# Designing a minibinder against adenosylcobinamide kinase

Target, adenosylcobinamide kinase from Eubacteriales: MKLIVGGMAQGKTAYLQKMAPRAVQNMADGRKWDWTSGEKPAAISHLEELIRRLLAEQEEPIAWLERYVKGSPKTVFLCTEVGNGIVPMKREERDWRETVGRACCMLAKQAHCVVRVSCGIGIVIKGEWQ

Starting binder: SREEYEELERLLSDLIAFLREVIAFLSRLIAKGSSPELIQEAYNNQLASYEKMMAEIEEVIEKIEAEN

Predicted structure:
């Protein structure tokens, strides 16, 4: 499995389009995707928002993702790096940000490749793109 | 309206986060002595996103001003 991280609007999807255009053709949007549908998309965008939705449905996102990766070991996850907020946060927002960070750490440990995208430039920080 | 001011605050927060990441990355490229071509590529990649975000902000400001 692969993980692509980067700030908002840094070009994560454009990077994936360049590296694996077929994965973009079969990509689910984590803001909307019905994770109960049984579908197995090649890529999941906005993982941070999928995690928010899992928390809202009282799921355990890290355990959920661990199970998901076992069943779908070739998935590419795209996650916005969260945590640059200066605005006072509600408890739910703090819990969400902590959960995203923990999920990305877990996924990075299991990933064959981790890429950080900044300003449209992808830097491989773990492994190799295959 | 209150909803418009809240939308403006969200858009400004998003713009600030975006600019902080762009500036931090470009600064690192400059400090490393990266080629001018790479620095220009990184800068050019972000212009469209910046312009879009500014246009959204300007639109909300115009709505607020039209109400006042």
């Amino acid at each position: 499995m692969k993980l692509i991280v980067g700030g908002m609007a840094q070009g994560k999807t454009a990077y994936l389009q360049k590296m694996a255009p077929r994965a973009v053709q079969n990509m689910a949007d984590g803001r909307k995707w019905d994770w109960t549908s049984g579908e197995k998309p090649a890529a999941i965008s906005h993982l941070e928002e999928l995690i928010r939705r899992l928390l809202a449905e009282q799921e355990e996102p890290i355990a959920w993702l661990e199970r998901y990766v076992k069943g779908s070991p070739k998935t590419v996850f795209l996650c916005t790096e969260v945590g640059n907020g200066i605005v006072p946060m509600k408890r739910e927002e703090r819990d969400w940000r902590e959960t995203v960070g923990r999920a990305c750490c877990m996924l990075a440990k299991q990933a064959h490749c981790v890429v950080r995208v900044s300003c449209g430039i992808g830097i491989v920080i773990k492994g190799e793109w295959q | 309206s209150r909803e418009e001011y809240e939308e403006l605050e969200r858009l400004l927060s998003d713009l600030i986060a975006f600019l902080r990441e762009v500036i931090a990355f470009l600064s690192r490229l400059i400090a490393k002595g990266s080629s001018p071509e790479l620095i220009q590529e990184a800068y050019n990649n972000q212009l469209a996103s910046y312009e879009k975000m500014m246009a959204e902000i300007e639109e909300v400001i115009e709505k607020i001003e039209a109400e006042n």

All structures and outcomes described here were predicted by computer, and none was measured in an experiment.

## 1. V22→S

V22→S probably left the binder holding the target more tightly, according to the prediction. In the binder's first helix, valine had rested against target C119. Serine gave up that nonpolar contact and formed a hydrogen bond with target Q10, which suggests that a small polar group suited this spot beside the glutamine. The candidate became the reference, the design on which further mutations were made and against which they were judged.

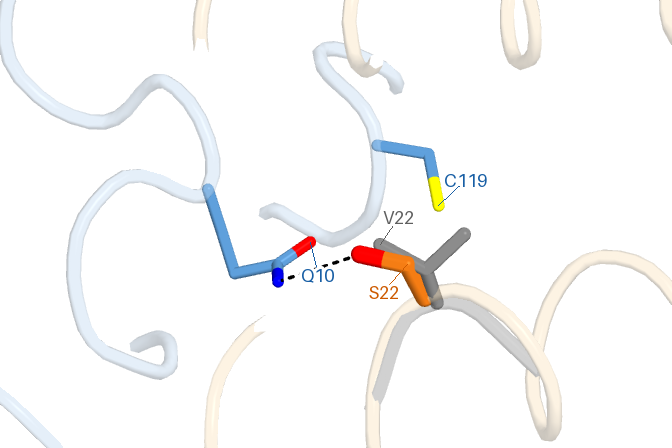
V22→S with target Q10 and C119, showing the old side chain in gray, the new one in orange and target residues in blue. Dashes in these pictures mark polar contacts in a single prediction; some don't hold up in repeat predictions, and the text doesn't count them.

## 2. A42→F

The predicted verdict on A42→F was, in short, far worse. This alanine in the binder's second helix had only grazed target C119 and I121, and with phenylalanine the binder could not be placed reliably on the target. A light contact need not mean spare room, and the ring may have been too large for the gap. The mutation was dropped.

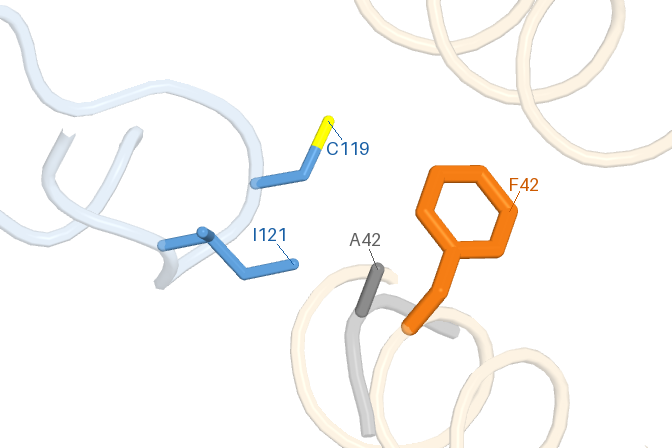
A42→F beside target C119 and I121.

## 3. E21→Y

With E21→Y, the binder's modelled hold on the target was essentially unchanged. The first-helix glutamate had lain against target Q10 and hydrogen-bonded to S118 and the G7 backbone, but it also sat near the negative charge of target E81. Tyrosine removed that like-charge pairing, contacted target G6, G7, Q10, E81 and S118, and hydrogen-bonded to E81, R116 and S118. These gains may have been offset by the lost backbone bond. The reference kept E21.

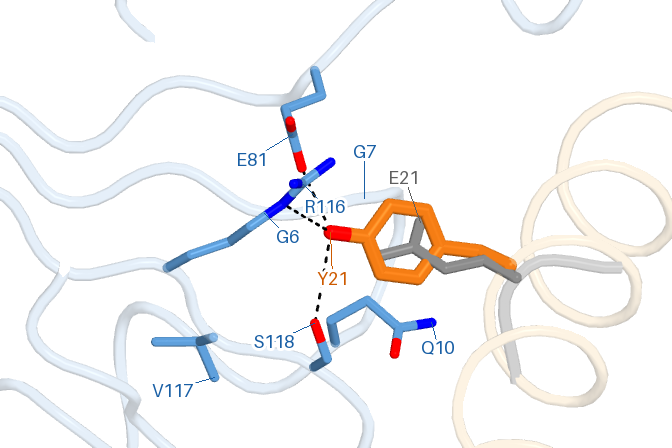
E21→Y among target G6, G7, Q10, E81, R116 and S118.

## 4. E21→D/E41→R/A42→M

Under E21→D/E41→R/A42→M, the predicted interface became much weaker. In the reference, binder E21 reached target G7, Q10 and S118, while binder E41 and A42, on the second helix, lay by target I121. The candidate gave no dependable bound structure to compare. Aspartate may have been too short to keep the hydrogen bonds, or methionine too bulky, but neither could be separated from the charge reversal at position 41. None was retained.

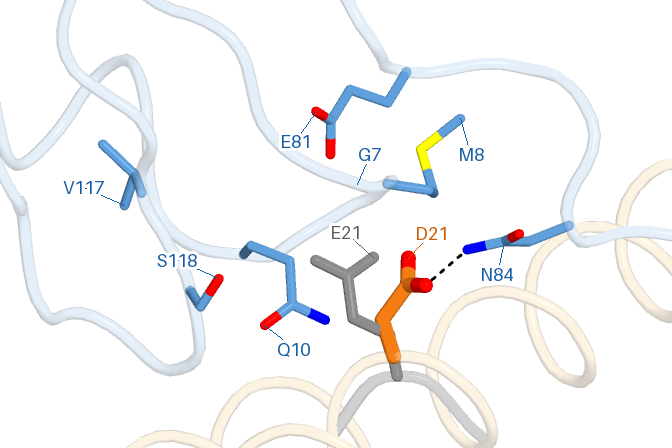
E21→D with nearby target residues, including G7, Q10, E81 and S118.

## 5. F25→W/A42→S/Q46→N

F25→W/A42→S/Q46→N was tried, and computed binding dropped sharply. Binder F25, on the first helix, had covered target S118, C119, I121 and I123. On the second helix, A42 sat near the same patch, and Q46 touched target C119 and hydrogen-bonded to target Q10. With a larger ring, an added hydroxyl and a shorter amide arriving together, the binding arrangement became uncertain and no single mutation could be blamed. The reference stood.

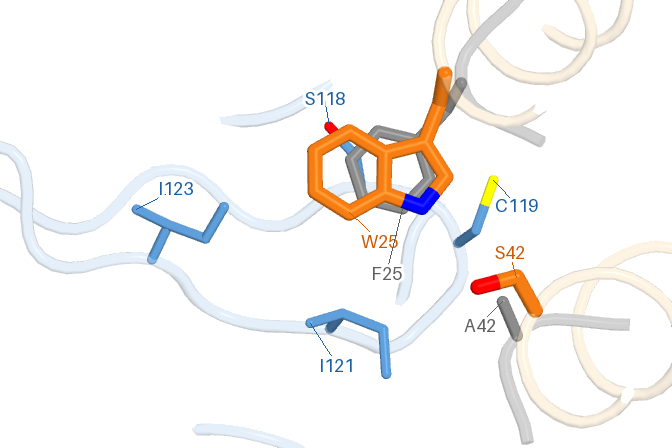
F25→W and A42→S with target S118, C119, I121 and I123.

## 6. Q46→K

The Q46→K variant was predicted to bind far less tightly than the reference and was discarded. Glutamine had offered target Q10 a neutral amide, able to donate and accept hydrogen bonds, while lying against target C119. Lysine can only donate, and its charge is costly to remove from water. That is a plausible explanation, although no trustworthy complex emerged to show its contacts.

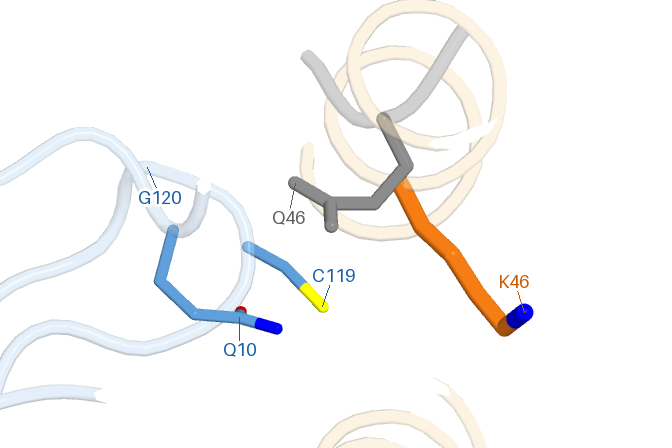
Q46→K near target Q10, C119 and G120.

## 7. E41→K

In the model, E41→K left the binder attached about as tightly as before. Glutamate had leaned on target I121, whereas lysine made no lasting contact with the target. Losing the contact and reversing the charge had little effect, so this position appeared peripheral. E41 stayed.

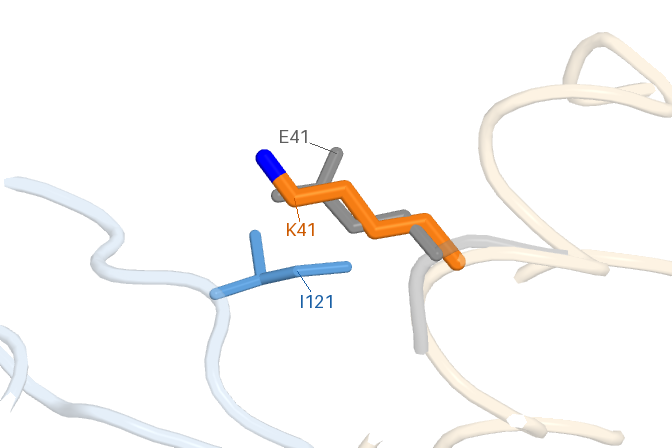
E41→K beside target I121.

## 8. F25→L

Summed up briefly, the prediction for F25→L was much worse. Phenylalanine had spread across target S118, C119, I121 and I123, a largely nonpolar patch formed by strands and their connecting loop. With leucine, the model found no convincing way to seat the binder. Hydrophobicity alone seemed insufficient, and the patch probably favored the reach and flat face of the phenyl ring. F25 was kept.

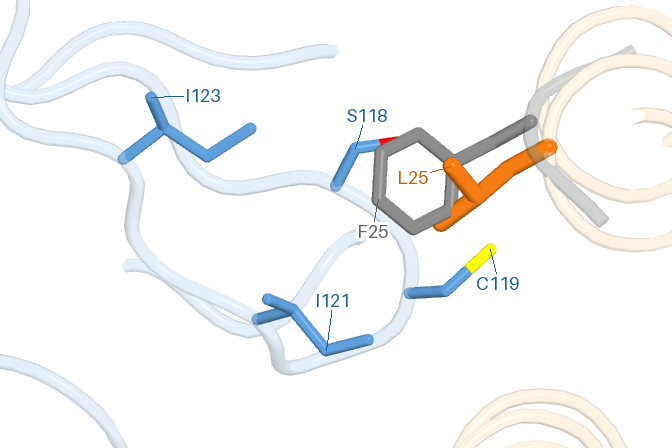
F25→L with target S118, C119, I121 and I123.

## 9. R20→K

With R20→K, the computed grip on the target stayed about the same. The first-helix arginine had only brushed the target loop residues N84 and I86, and lysine kept the positive charge without finding a steady partner. There was apparently little to lose in the exchange, and the reference was unchanged.

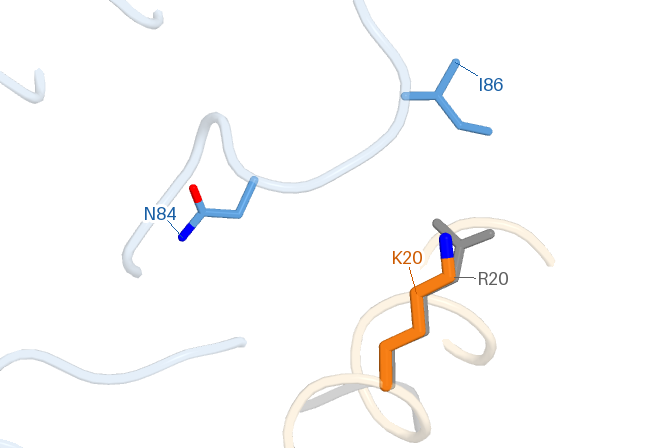
R20→K near target N84 and I86.

## 10. E21→F

Under E21→F, the modelled interface became neither clearly stronger nor clearly weaker. Phenylalanine lay against target G7, Q10, E81 and N84, giving up glutamate's hydrogen bonds but also removing the negative charge near E81. Elsewhere, binder R20 gained a hydrogen bond to the target N84 backbone, and binder Q46 lost its bond to target Q10. As with tyrosine, gains and losses seemed to cancel, and E21 remained.

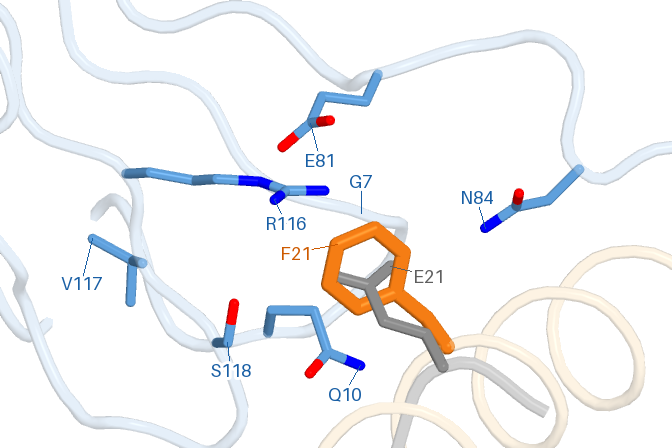
E21→F among target residues including G7, Q10, E81, N84 and S118.

## 11. L12→I/L26→V/L47→K

L12→I/L26→V/L47→K came next, and binding rose, per the model. Binder positions 12, on the first helix, and 47, on the second, had no persistent target contact before or after. Position 26 skimmed target C119 with either side chain, and binder E41 lost its contact with target I121. The contacts did not explain the gain. An effect on how the helices sat together was possible, but no mutation could be credited individually. All three entered the new reference.

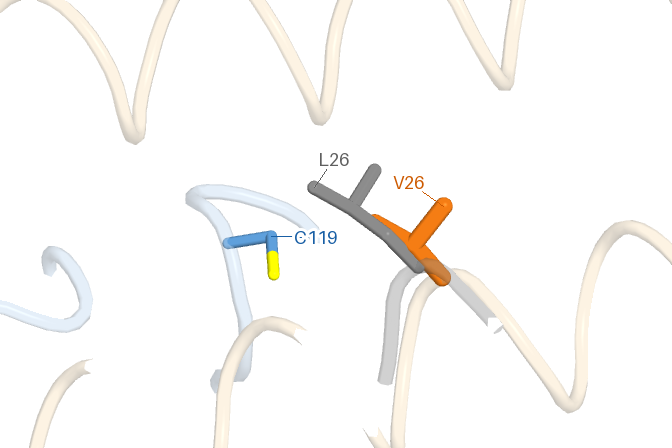
L26→V beside target C119.

## 12. V26→I/A42→Y/N45→Y

The V26→I/A42→Y/N45→Y variant was expected to bind much less tightly than the reference. Binder N45, on the second helix, had nestled against target C119 and G120 and hydrogen-bonded to the C119 backbone, with binder V26 and A42 at the edge of that patch. The candidate had no well-defined position on the target. Tyrosine at 42 recalled the earlier phenylalanine, and tyrosine at 45 removed the bonding amide, so either could have contributed. The set was dropped.

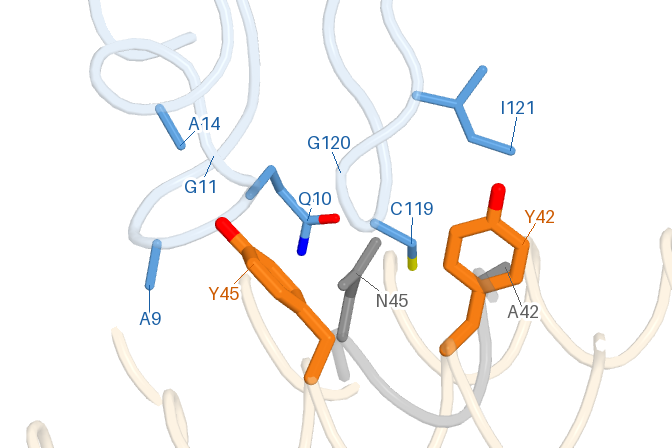
N45→Y and A42→Y with target residues including Q10, C119, G120 and I121.

## 13. S49→P

S49→P probably made the binder hold on more tightly, by the model's estimate. Serine, in the second helix, had hydrogen-bonded to the backbone of target A9, whereas proline only grazed that residue. Trading a hydrogen bond for a residue that often disrupts helices would usually look unpromising, and the contacts did not account for the result. Proline may have adjusted the local shape of the helix. It was carried into the reference.

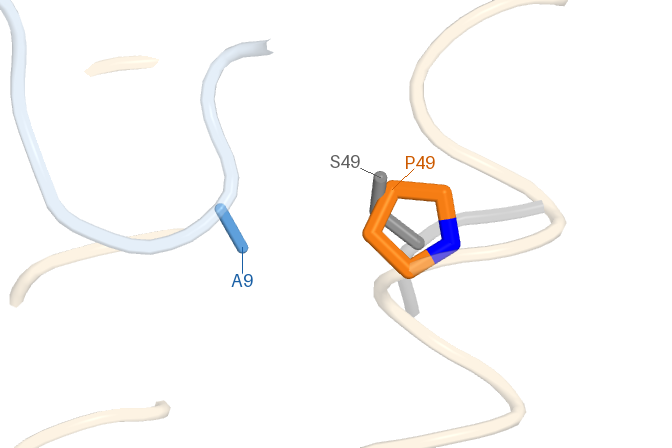
S49→P beside target A9.

## 14. S27→K

In a word, the predicted effect of S27→K was neutral. Neither serine nor lysine at this first-helix position kept any contact with the target, so the added length and charge were presumably accommodated by solvent. The mutation was not adopted.

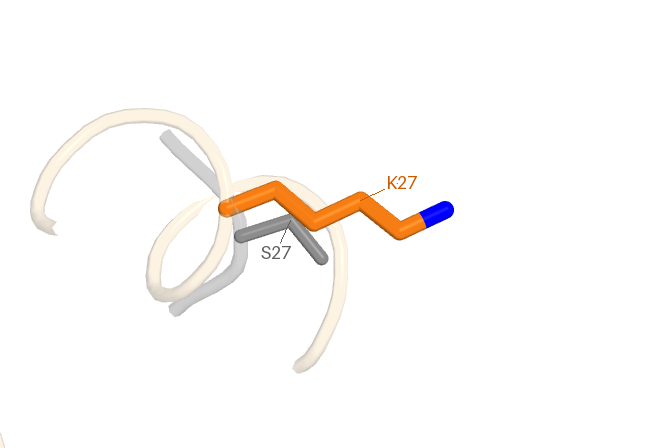
S27→K, with no target residue close enough to be drawn.

## 15. A17→G

With A17→G, the predicted hold on the target hardly changed. Alanine, on the first helix, had rested against target N84. Glycine made only glancing contact with target N84 and G85, while binder E21 gained a hydrogen bond to N84. That bond may have compensated for the missing methyl group, or the methyl may have mattered little. The reference kept A17.

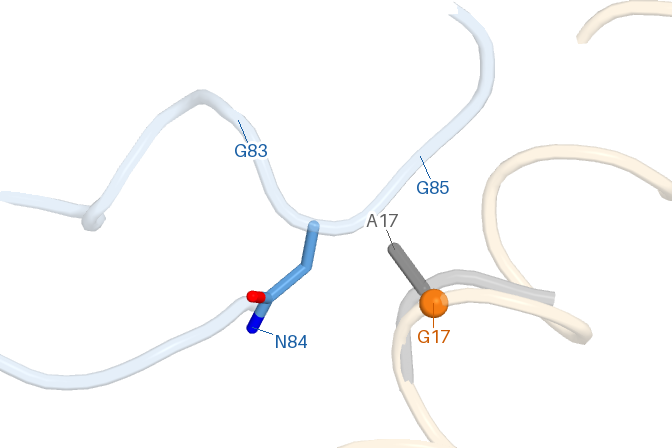
A17→G next to target G83, N84 and G85.

## 16. A17→M/F18→D/M53→L

Under A17→M/F18→D/M53→L, the computed interface became far weaker. Binder F18, on the first helix, had lain against target A9 and Q10, and aspartate preserved only the hydrogen bond from its own backbone to Q10. Binder M17 met target N84 more lightly than alanine had. On the second helix, L53 settled against target M8, where methionine had skimmed M8 and A9. Binder Q46 also switched its hydrogen bond from target Q10 to the A9 backbone. Replacing the ring with a charge was a likely cause, though this candidate did not isolate it. None of the mutations was kept.

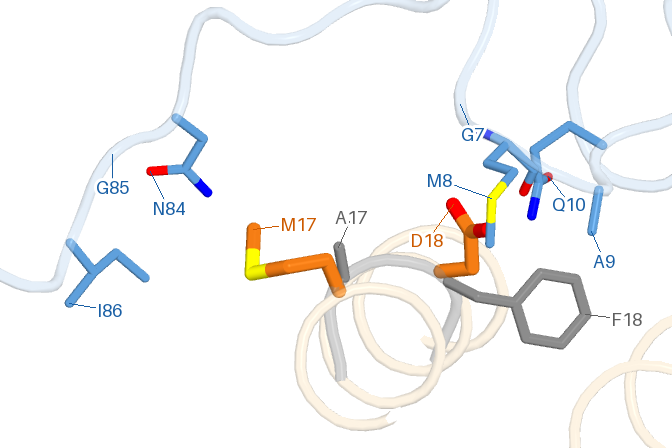
F18→D and A17→M with target G7 to Q10 and N84 to I86.

## 17. R20→K

R20→K was tried again on the updated reference, and modelled binding held steady. By now the arginine formed a hydrogen bond to the backbone of target N84, which lysine replaced with faint contacts to target N84 and I86. The bond seemed to be worth little, perhaps because water could satisfy the same groups. R20 stayed.

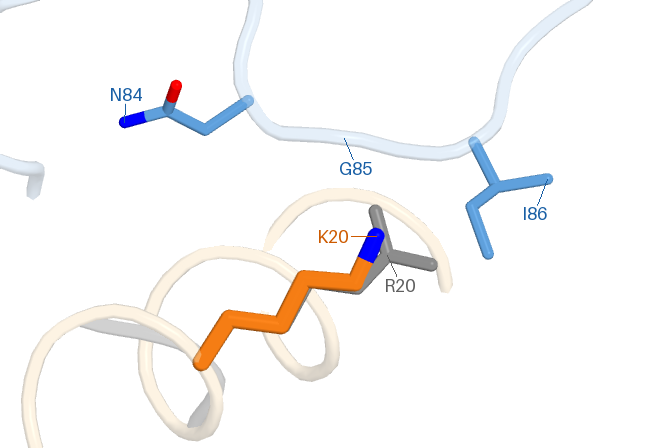
R20→K alongside target N84, G85 and I86.

## 18. S13→R

The S13→R variant was predicted to bind about as tightly as the reference. Serine, on the first helix, had sat against target I86, while arginine just reached target V87. Like the single mutations at binder positions 17 and 20, this suggested that the target loop here tolerated varied neighbors. The reference kept S13.

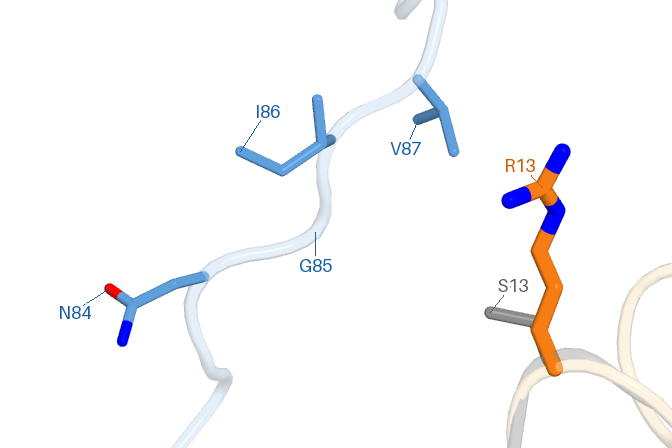
S13→R near target N84, G85, I86 and V87.

## 19. F18→E

According to the prediction, F18→E left the binder holding the target far less tightly. Phenylalanine had covered target A9 and Q10. Glutamate kept the bond from its backbone to Q10, contacted target G7, M8 and A9, and added hydrogen bonds to Q10 and the M8 backbone. Binder E21 gained a salt bridge with target R116, but binder R28 came close to that same positive charge, and binder Q46 again traded target Q10 for the A9 backbone.

The new polar contacts apparently could not repay the loss of the ring and the cost of burying a carboxylate, a reading that also fitted the aspartate in candidate 16. The mutation was rejected.

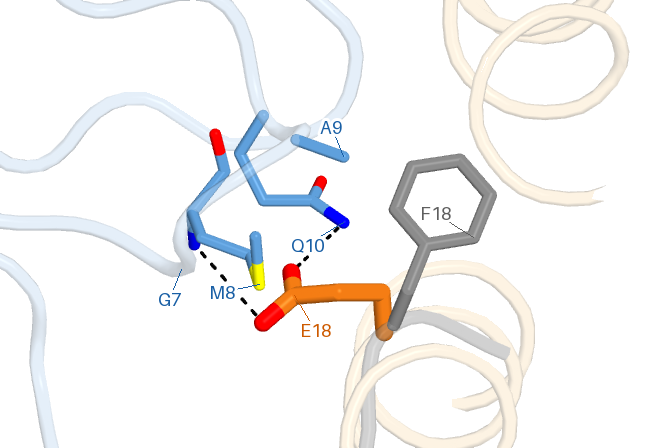
F18→E with target G7, M8, A9 and Q10.

## The final design and what the predictions favored

The best design overall was candidate 13: SREEYEELERLISDLIAFLRESIAFVSRLIAKGSSPELIQEAYNNQKAPYEKMMAEIEEVIEKIEAEN

It carried L12→I/V22→S/L26→V/L47→K/S49→P. Its interface was modelled with confidence, and its predicted binding was far better than that of the starting design.

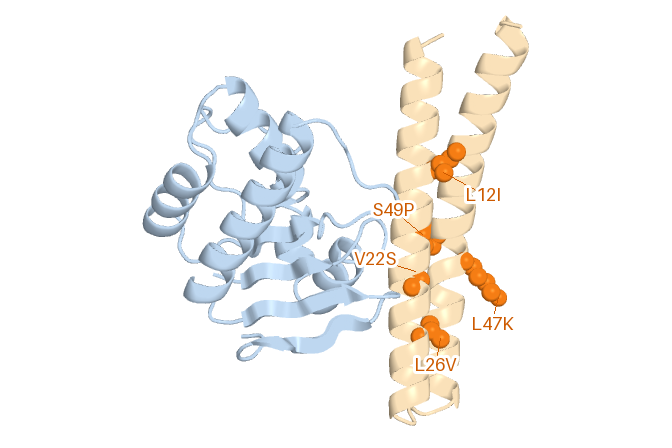
The whole final complex, with the target in pale blue, the binder in pale orange and side chains that differ from the start as orange spheres.

The predictions favored a binder that engaged both the target loop around A9 and Q10 and the target patch from S118 to I123. Phenylalanines at binder positions 18 and 25 covered these surfaces. Target Q10 was best served by neutral hydrogen-bonding partners, serine at 22 and glutamine at 46, and a small alanine suited position 42. Binder N45 bonded to the target C119 backbone, although its contribution was never tested alone.

Binder positions 13, 17, 20, 27 and 41 tolerated the single mutations tried, and position 21 accepted glutamate, tyrosine or phenylalanine. Proline at 49 and the combination of I12, V26 and K47 were favored for reasons the contacts did not reveal. The changes to avoid, on these predictions, were an acid at 18, a smaller aliphatic side chain at 25, a bulky one at 42 and a positive charge at 46.